# Designing a minibinder against an Anoxybacillus DUF4318 protein

The target is a DUF4318 domain-containing protein from Anoxybacillus.

Target sequence, possibly a single domain of the protein: MFNHIFESNRKRKIVVELDERYFDKKSLMYAVVQHFTNEGKQCEMIDVNTLLLDGKKYYVYETNVAATYCPPVQRAVLTEI

Starting minibinder: QNLFFRKLNKKEFKEEKRRQRQSITYMKHKIGEEKANKIVNELKKLAGGDETKLIFIIKYFFKYFLALQ

All structures and outcomes here are computed predictions of the complex, with nothing measured by experiment.

## 1. Phe62Arg + Lys63Asp

This variant, with Phe62Arg + Lys63Asp in binder helix 3, ranks lower than the starting design, our first incumbent. Phe62 originally rests on target Pro71, and Lys63 on target Tyr69. With both replaced, the binder has no reliable placement. Losing nonpolar contact with those rings is a plausible cause, though neither replacement can be blamed alone.

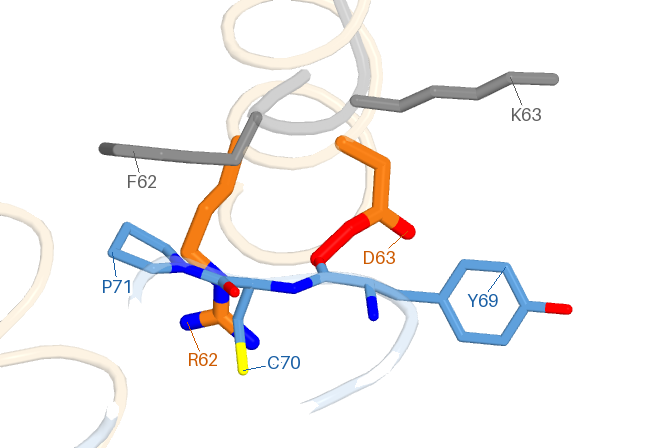
Phe62Arg + Lys63Asp near target Tyr69, Cys70 and Pro71, with old side chains in gray, new ones in orange and target residues in blue. The close-ups each come from a single predicted structure, whose polar contacts are dashed; only those that persist from model to model count as bonds in the text.

## 2. Phe62Leu

Phe62Leu alone ranks lower than the incumbent. Leucine keeps the position hydrophobic, yet the docking becomes uncertain. Aromatic rings often stack well on proline, so target Pro71 may need the flat face of phenylalanine.

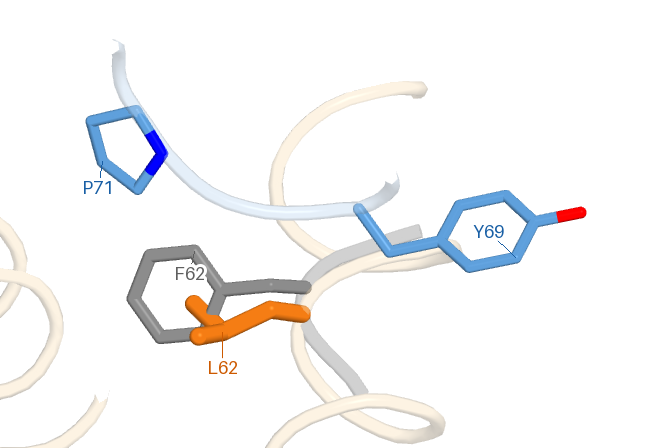
Phe62Leu beside target Tyr69 and Pro71.

## 3. Gln22Arg

In binder helix 1, Gln22Arg lowers the ranking. Glutamine hydrogen-bonds to the target backbone at Leu18, Glu20 and Gln74 while fitting against Glu20, Arg21, Val73 and Gln74. Arginine yields no dependable complex. Its longer side chain donates hydrogen bonds but cannot accept them, and probably fails to reproduce the amide's fit.

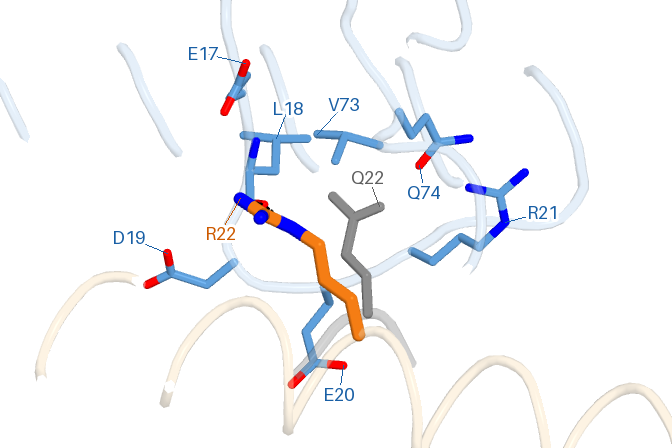
Gln22Arg among target residues Glu17 to Arg21, Val73 and Gln74.

## 4. Tyr26Asp

The Tyr26Asp variant ranks below the incumbent. This helix 1 tyrosine lies against target Arg21 and Pro71, and with aspartate the binder's position is unresolved. A negative charge might seem suited to a nearby arginine, but the short side chain probably cannot replace the ring's surface.

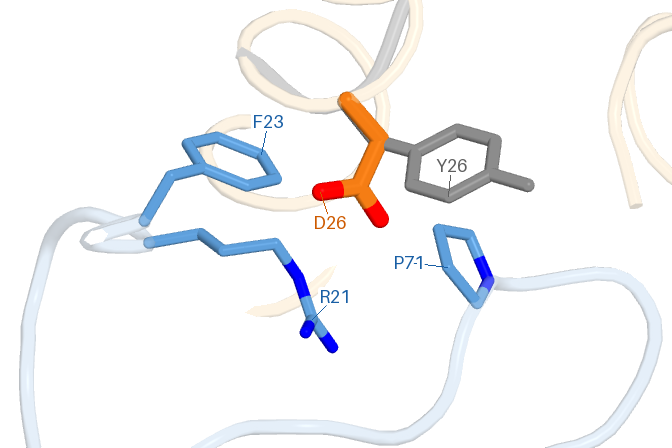
Tyr26Asp, with the variant laid onto the earlier design's pose, near target Arg21, Phe23 and Pro71.

## 5. Ser23Phe + His29Ala

Together, Ser23Phe + His29Ala in helix 1 rank lower. In the incumbent, Ser23 meets target Pro71 and His29 meets target Phe23. The variant's arrangement is too uncertain to read: crowding at the first site, lost contact at the second, or both could be responsible.

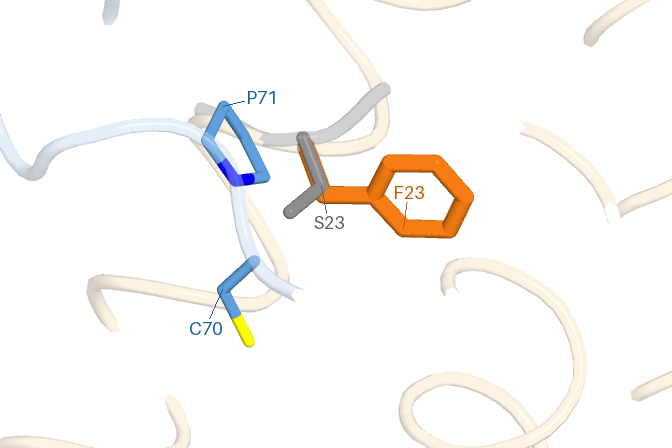
Ser23Phe beside target Cys70 and Pro71.

## 6. Ser23Ile

With Ser23Ile alone, the design ranks lower. A branched hydrophobic group replaces the small serine next to target Pro71, and no trustworthy docking emerges. Read alongside the previous variant, this suggests that the site has little room.

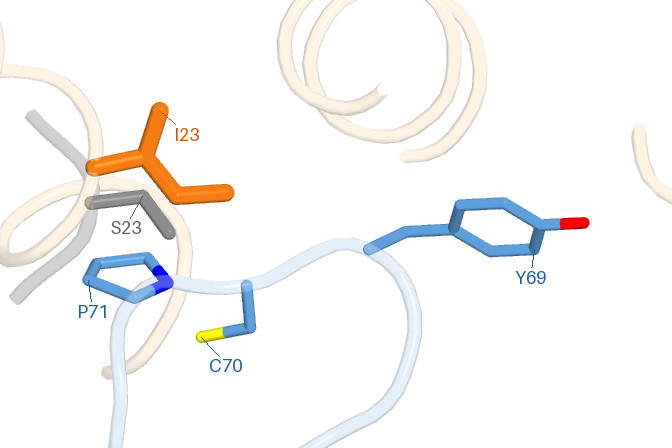
Ser23Ile near target Tyr69, Cys70 and Pro71.

## 7. Gln22Val

Gln22Val ranks lower than the incumbent. The valine side chain cannot make glutamine's hydrogen bonds to the target backbone, which may be why the prediction fails to settle on a placement.

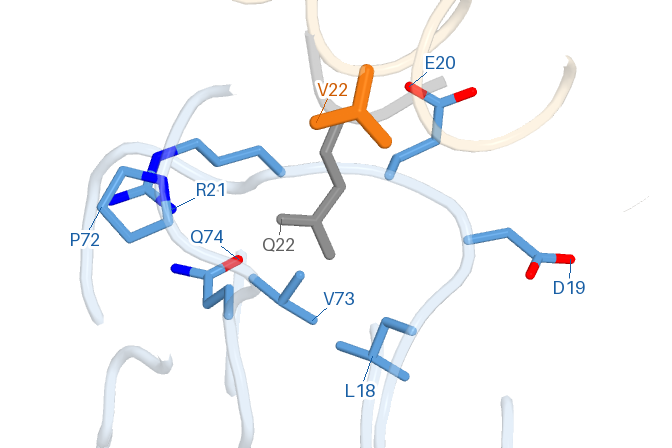
Gln22Val among target residues Leu18 to Arg21 and Pro72 to Gln74.

## 8. Thr25Tyr + His29Phe

The helix 1 pair Thr25Tyr + His29Phe ranks lower. Thr25 only grazes target Glu20, Arg21 and Phe23, while His29 rests on that same phenylalanine. Larger rings could in principle add contact, but the resulting complex is too doubtful to show what either does.

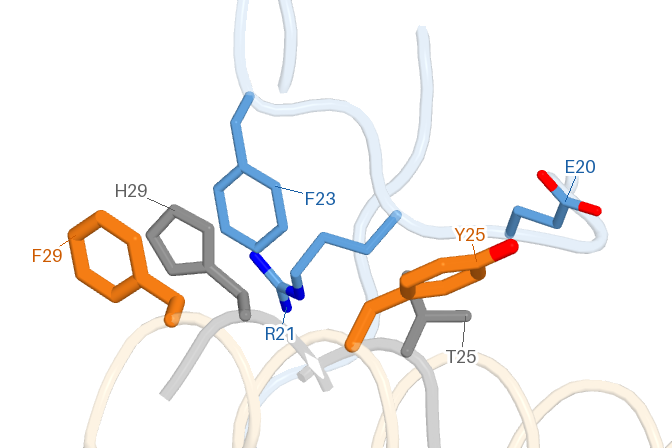
Thr25Tyr + His29Phe near target Glu20, Arg21 and Phe23.

## 9. Thr25Ser

Thr25Ser ranks far higher and becomes the incumbent. Where threonine hardly reached the target, serine hydrogen-bonds to target Glu20 and nestles against target Arg21. Removing the methyl group may free the hydroxyl to take a better orientation. The gain comes even though binder Arg18 loses its salt bridge to target Asp19.

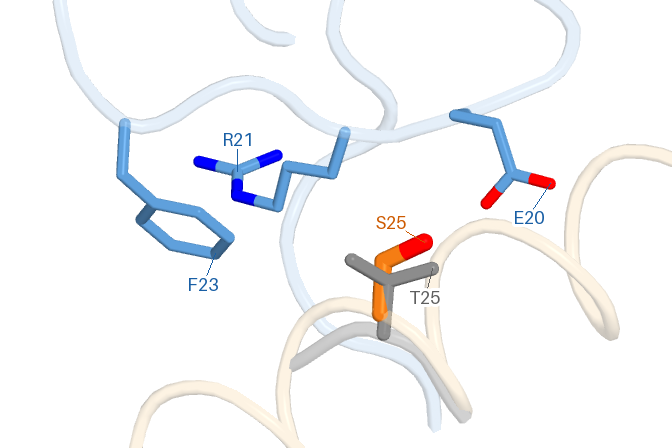
Thr25Ser beside target Glu20, Arg21 and Phe23.

## 10. Arg6Pro + Arg19Ile

Adding Arg6Pro + Arg19Ile gives a variant that ranks far higher, and both are carried forward with Ser25. Binder position 6, in a loop, has no lasting target contact before or after. In helix 1, Ile19 touches target Ala67, Cys70 and Val73 as arginine did, and may suit this nonpolar patch better.

Elsewhere, binder Arg18, Lys59 and Tyr60 gain contact with target Val73, Cys70 and Tyr69, respectively, and binder Glu15 no longer sits near the like charge of target Glu17. Isoleucine is the tempting explanation, but proline could help by stiffening its loop, and the two effects are not separated.

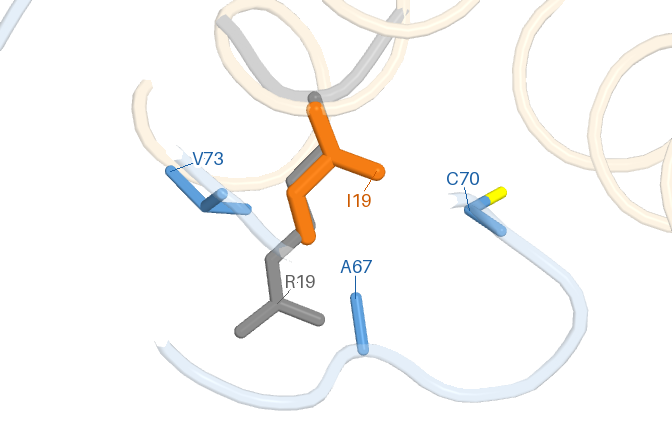
Arg19Ile with target Ala67, Cys70 and Val73.

## 11. Ser25Lys

Ser25Lys ranks far below the new incumbent. Lysine trades serine's hydrogen bond for a salt bridge to target Glu20 and also bonds to the backbone of target Arg21. However, binder Gln22 loses its bond to the target Glu20 backbone, Ile19 leaves target Ala67, and Arg18 exchanges contact with target Val73 for Asp19. The longer side chain appears to gain local interactions at its neighbors' expense.

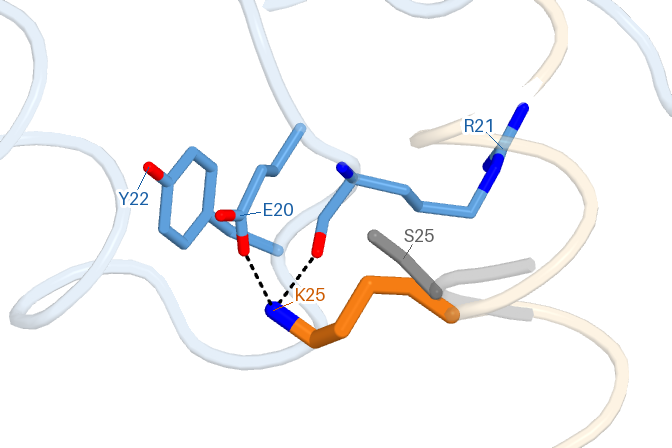
Ser25Lys near target Glu20, Arg21 and Tyr22.

## 12. Tyr26Phe

Tyr26Phe ranks about level with the incumbent, so tyrosine stays. Either ring lies against target Arg21, Phe23 and Pro71, although the variant brings binder Glu15 near target Glu17 again. Set beside the aspartate result, this suggests that the ring matters and the hydroxyl adds little.

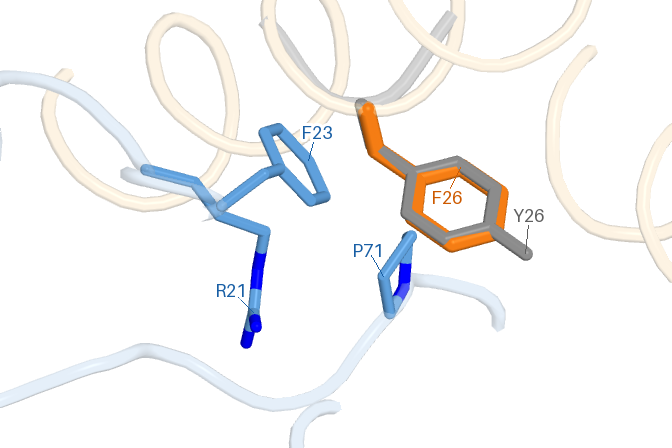
Tyr26Phe with target Arg21, Phe23 and Pro71.

## 13. Leu66Trp

The ranking is essentially unchanged by Leu66Trp in helix 3, and leucine is kept. Leucine touches target Cys70 and Pro71, whereas tryptophan makes no persistent contact. Binder Lys63 gains a hydrogen bond to target Tyr69, while Arg18 leaves target Val73. Position 66 may be peripheral, or these changes may offset each other.

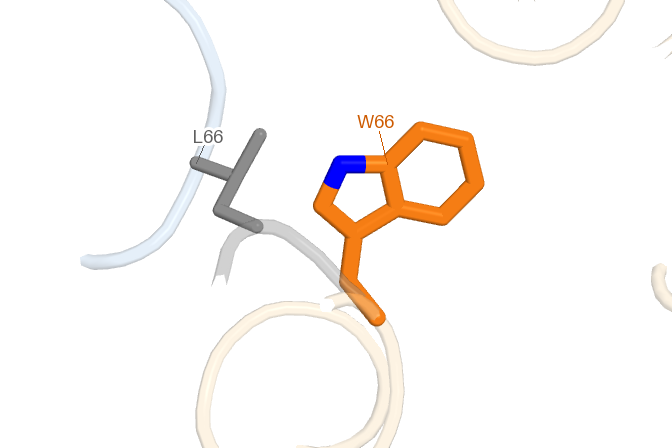
Leu66Trp, with the old binder laid onto the new pose and no target residue close enough to draw.

## 14. Phe62Ile

The Phe62Ile variant ranks far lower. The incumbent's ring covers target Cys70 and Pro71, but isoleucine merely brushes them and Tyr69. Binder Arg18 and Ile19 also lose touch with target Val73 and Ala67, respectively. As with leucine, hydrophobicity without the ring's shape seems insufficient.

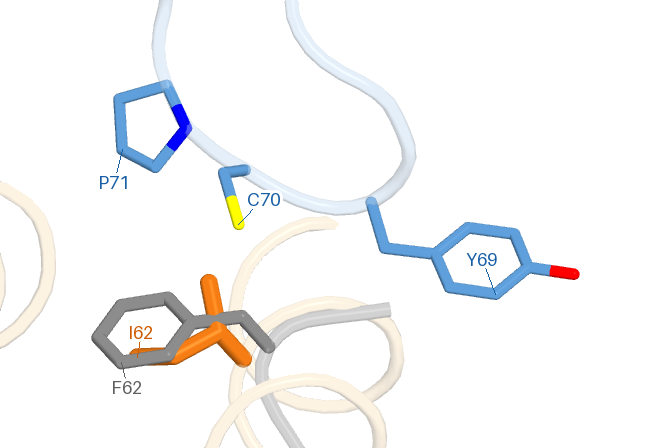
Phe62Ile beside target Tyr69, Cys70 and Pro71.

## 15. Ile19Tyr + Lys53Tyr

Ile19Tyr + Lys53Tyr sends the ranking much lower. Tyr19 keeps target Cys70 and Val73 but loses Ala67, and position 53 in helix 3 has no stable contact in either form. Binder Lys59 and Phe62 separate from target Cys70, and Arg18 from target Val73. Tyrosine may be too bulky at 19, though an indirect effect of Tyr53 remains possible.

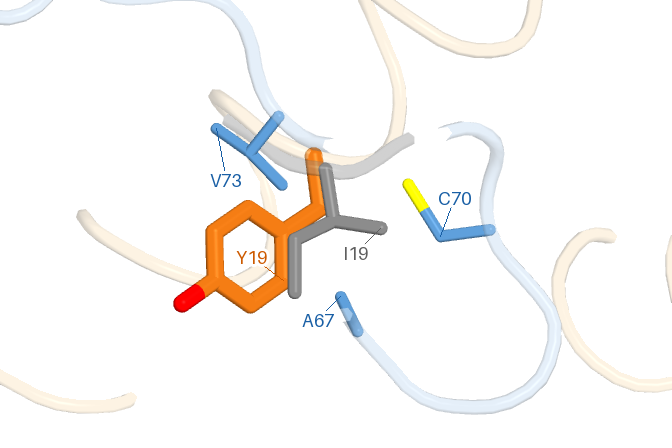
Ile19Tyr with target Ala67, Cys70 and Val73.

## 16. Arg21Tyr + His29Met

With Arg21Tyr + His29Met in helix 1, the design ranks far lower. Binder Arg21 forms a salt bridge with target Asp19 and a hydrogen bond to its backbone, whereas tyrosine only leans on it. Met29 preserves histidine's contact with target Phe23. Binder Gln22 and Ser25 lose their hydrogen bonds to target Glu20, and Tyr26 leaves target Arg21. The missing charge pair is a likely cause, but it is not tested alone.

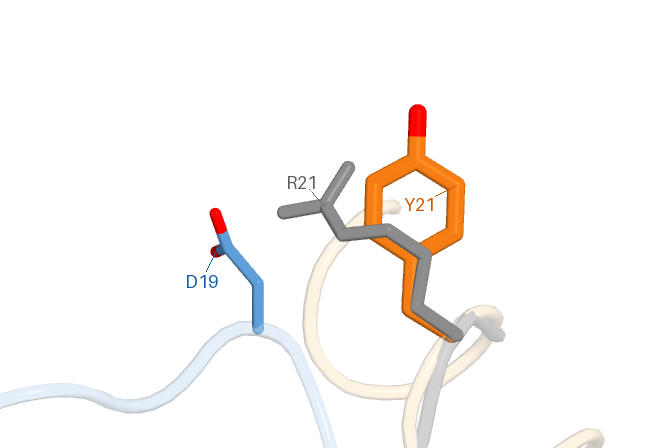
Arg21Tyr beside target Asp19.

## 17. Arg21His + Gln22Asp

Arg21His + Gln22Asp ranks far below the incumbent. The binder docks differently: His21 has no consistent partner, and Asp22 only skims target Ala66. The salt bridge to target Asp19 and glutamine's backbone bonds vanish together, which probably removes the anchoring for the earlier orientation.

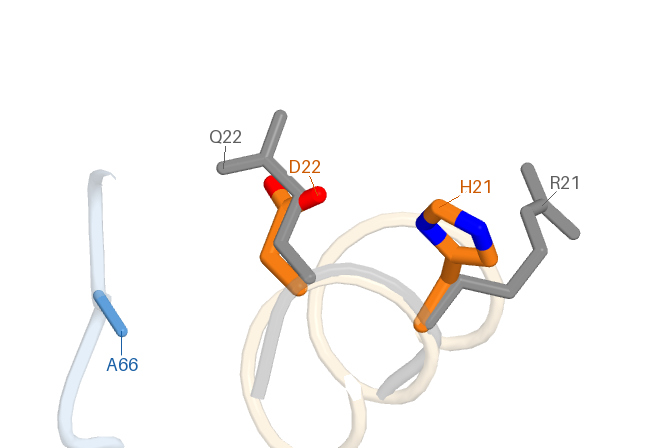
Arg21His + Gln22Asp near target Ala66, with the old binder laid onto the new pose.

## 18. Gln22Trp + Lys63Leu

The combination Gln22Trp + Lys63Leu ranks far lower. It replaces both the amide that bonds to the target backbone and the lysine lying on target Tyr69, leaving no credible placement. A poor fit for tryptophan would agree with the other replacements at 22, although leucine may contribute.

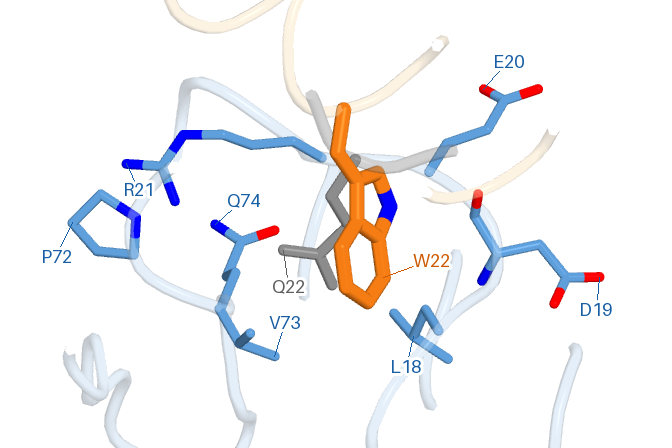
Gln22Trp among target residues Leu18 to Arg21 and Pro72 to Gln74.

## What the target wants from a binder

The best design is variant 10, carrying Arg6Pro + Arg19Ile + Thr25Ser. It ranks far higher than the start, and its interface is predicted with confidence.

Final sequence: QNLFFPKLNKKEFKEEKRIQRQSISYMKHKIGEEKANKIVNELKKLAGGDETKLIFIIKYFFKYFLALQ

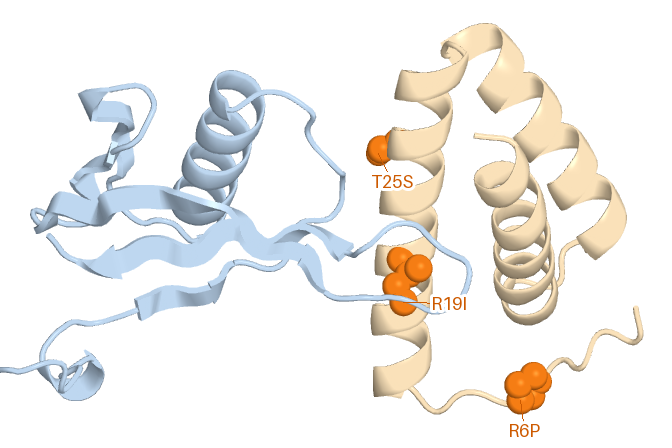
The final complex, with the target in pale blue, the binder in pale orange and the side chains that differ from the start as orange spheres.

The predictions favor a binder that engages two target loops. Against the loop from Glu17 to Phe23, they favor precise polar contacts from binder helix 1: the Gln22 amide bonding to backbone, positive Arg21 pairing with target Asp19, and the small Ser25 hydroxyl reaching target Glu20. Binder Arg18 adds a bond to the backbone of target Leu18, and His29 rests on target Phe23.

Around the target loop from Ala67 to Pro72, they favor well-shaped nonpolar surfaces: aromatic rings at binder positions 26 and 62 against target Pro71, and probably a compact hydrophobic residue at 19, where isoleucine was only introduced together with Pro6. Binder Lys59, Tyr60 and Lys63 meet target Tyr69, while position 66 tolerates tryptophan as well as leucine.

The predictions disfavor replacing binder Gln22, removing the ring at 26 or 62, and adding bulk at 23 or 25. Paired replacements also caution against giving up binder Arg21 or placing tyrosine at 19. Even a new salt bridge can accompany weaker predicted binding when the surrounding contacts are disturbed.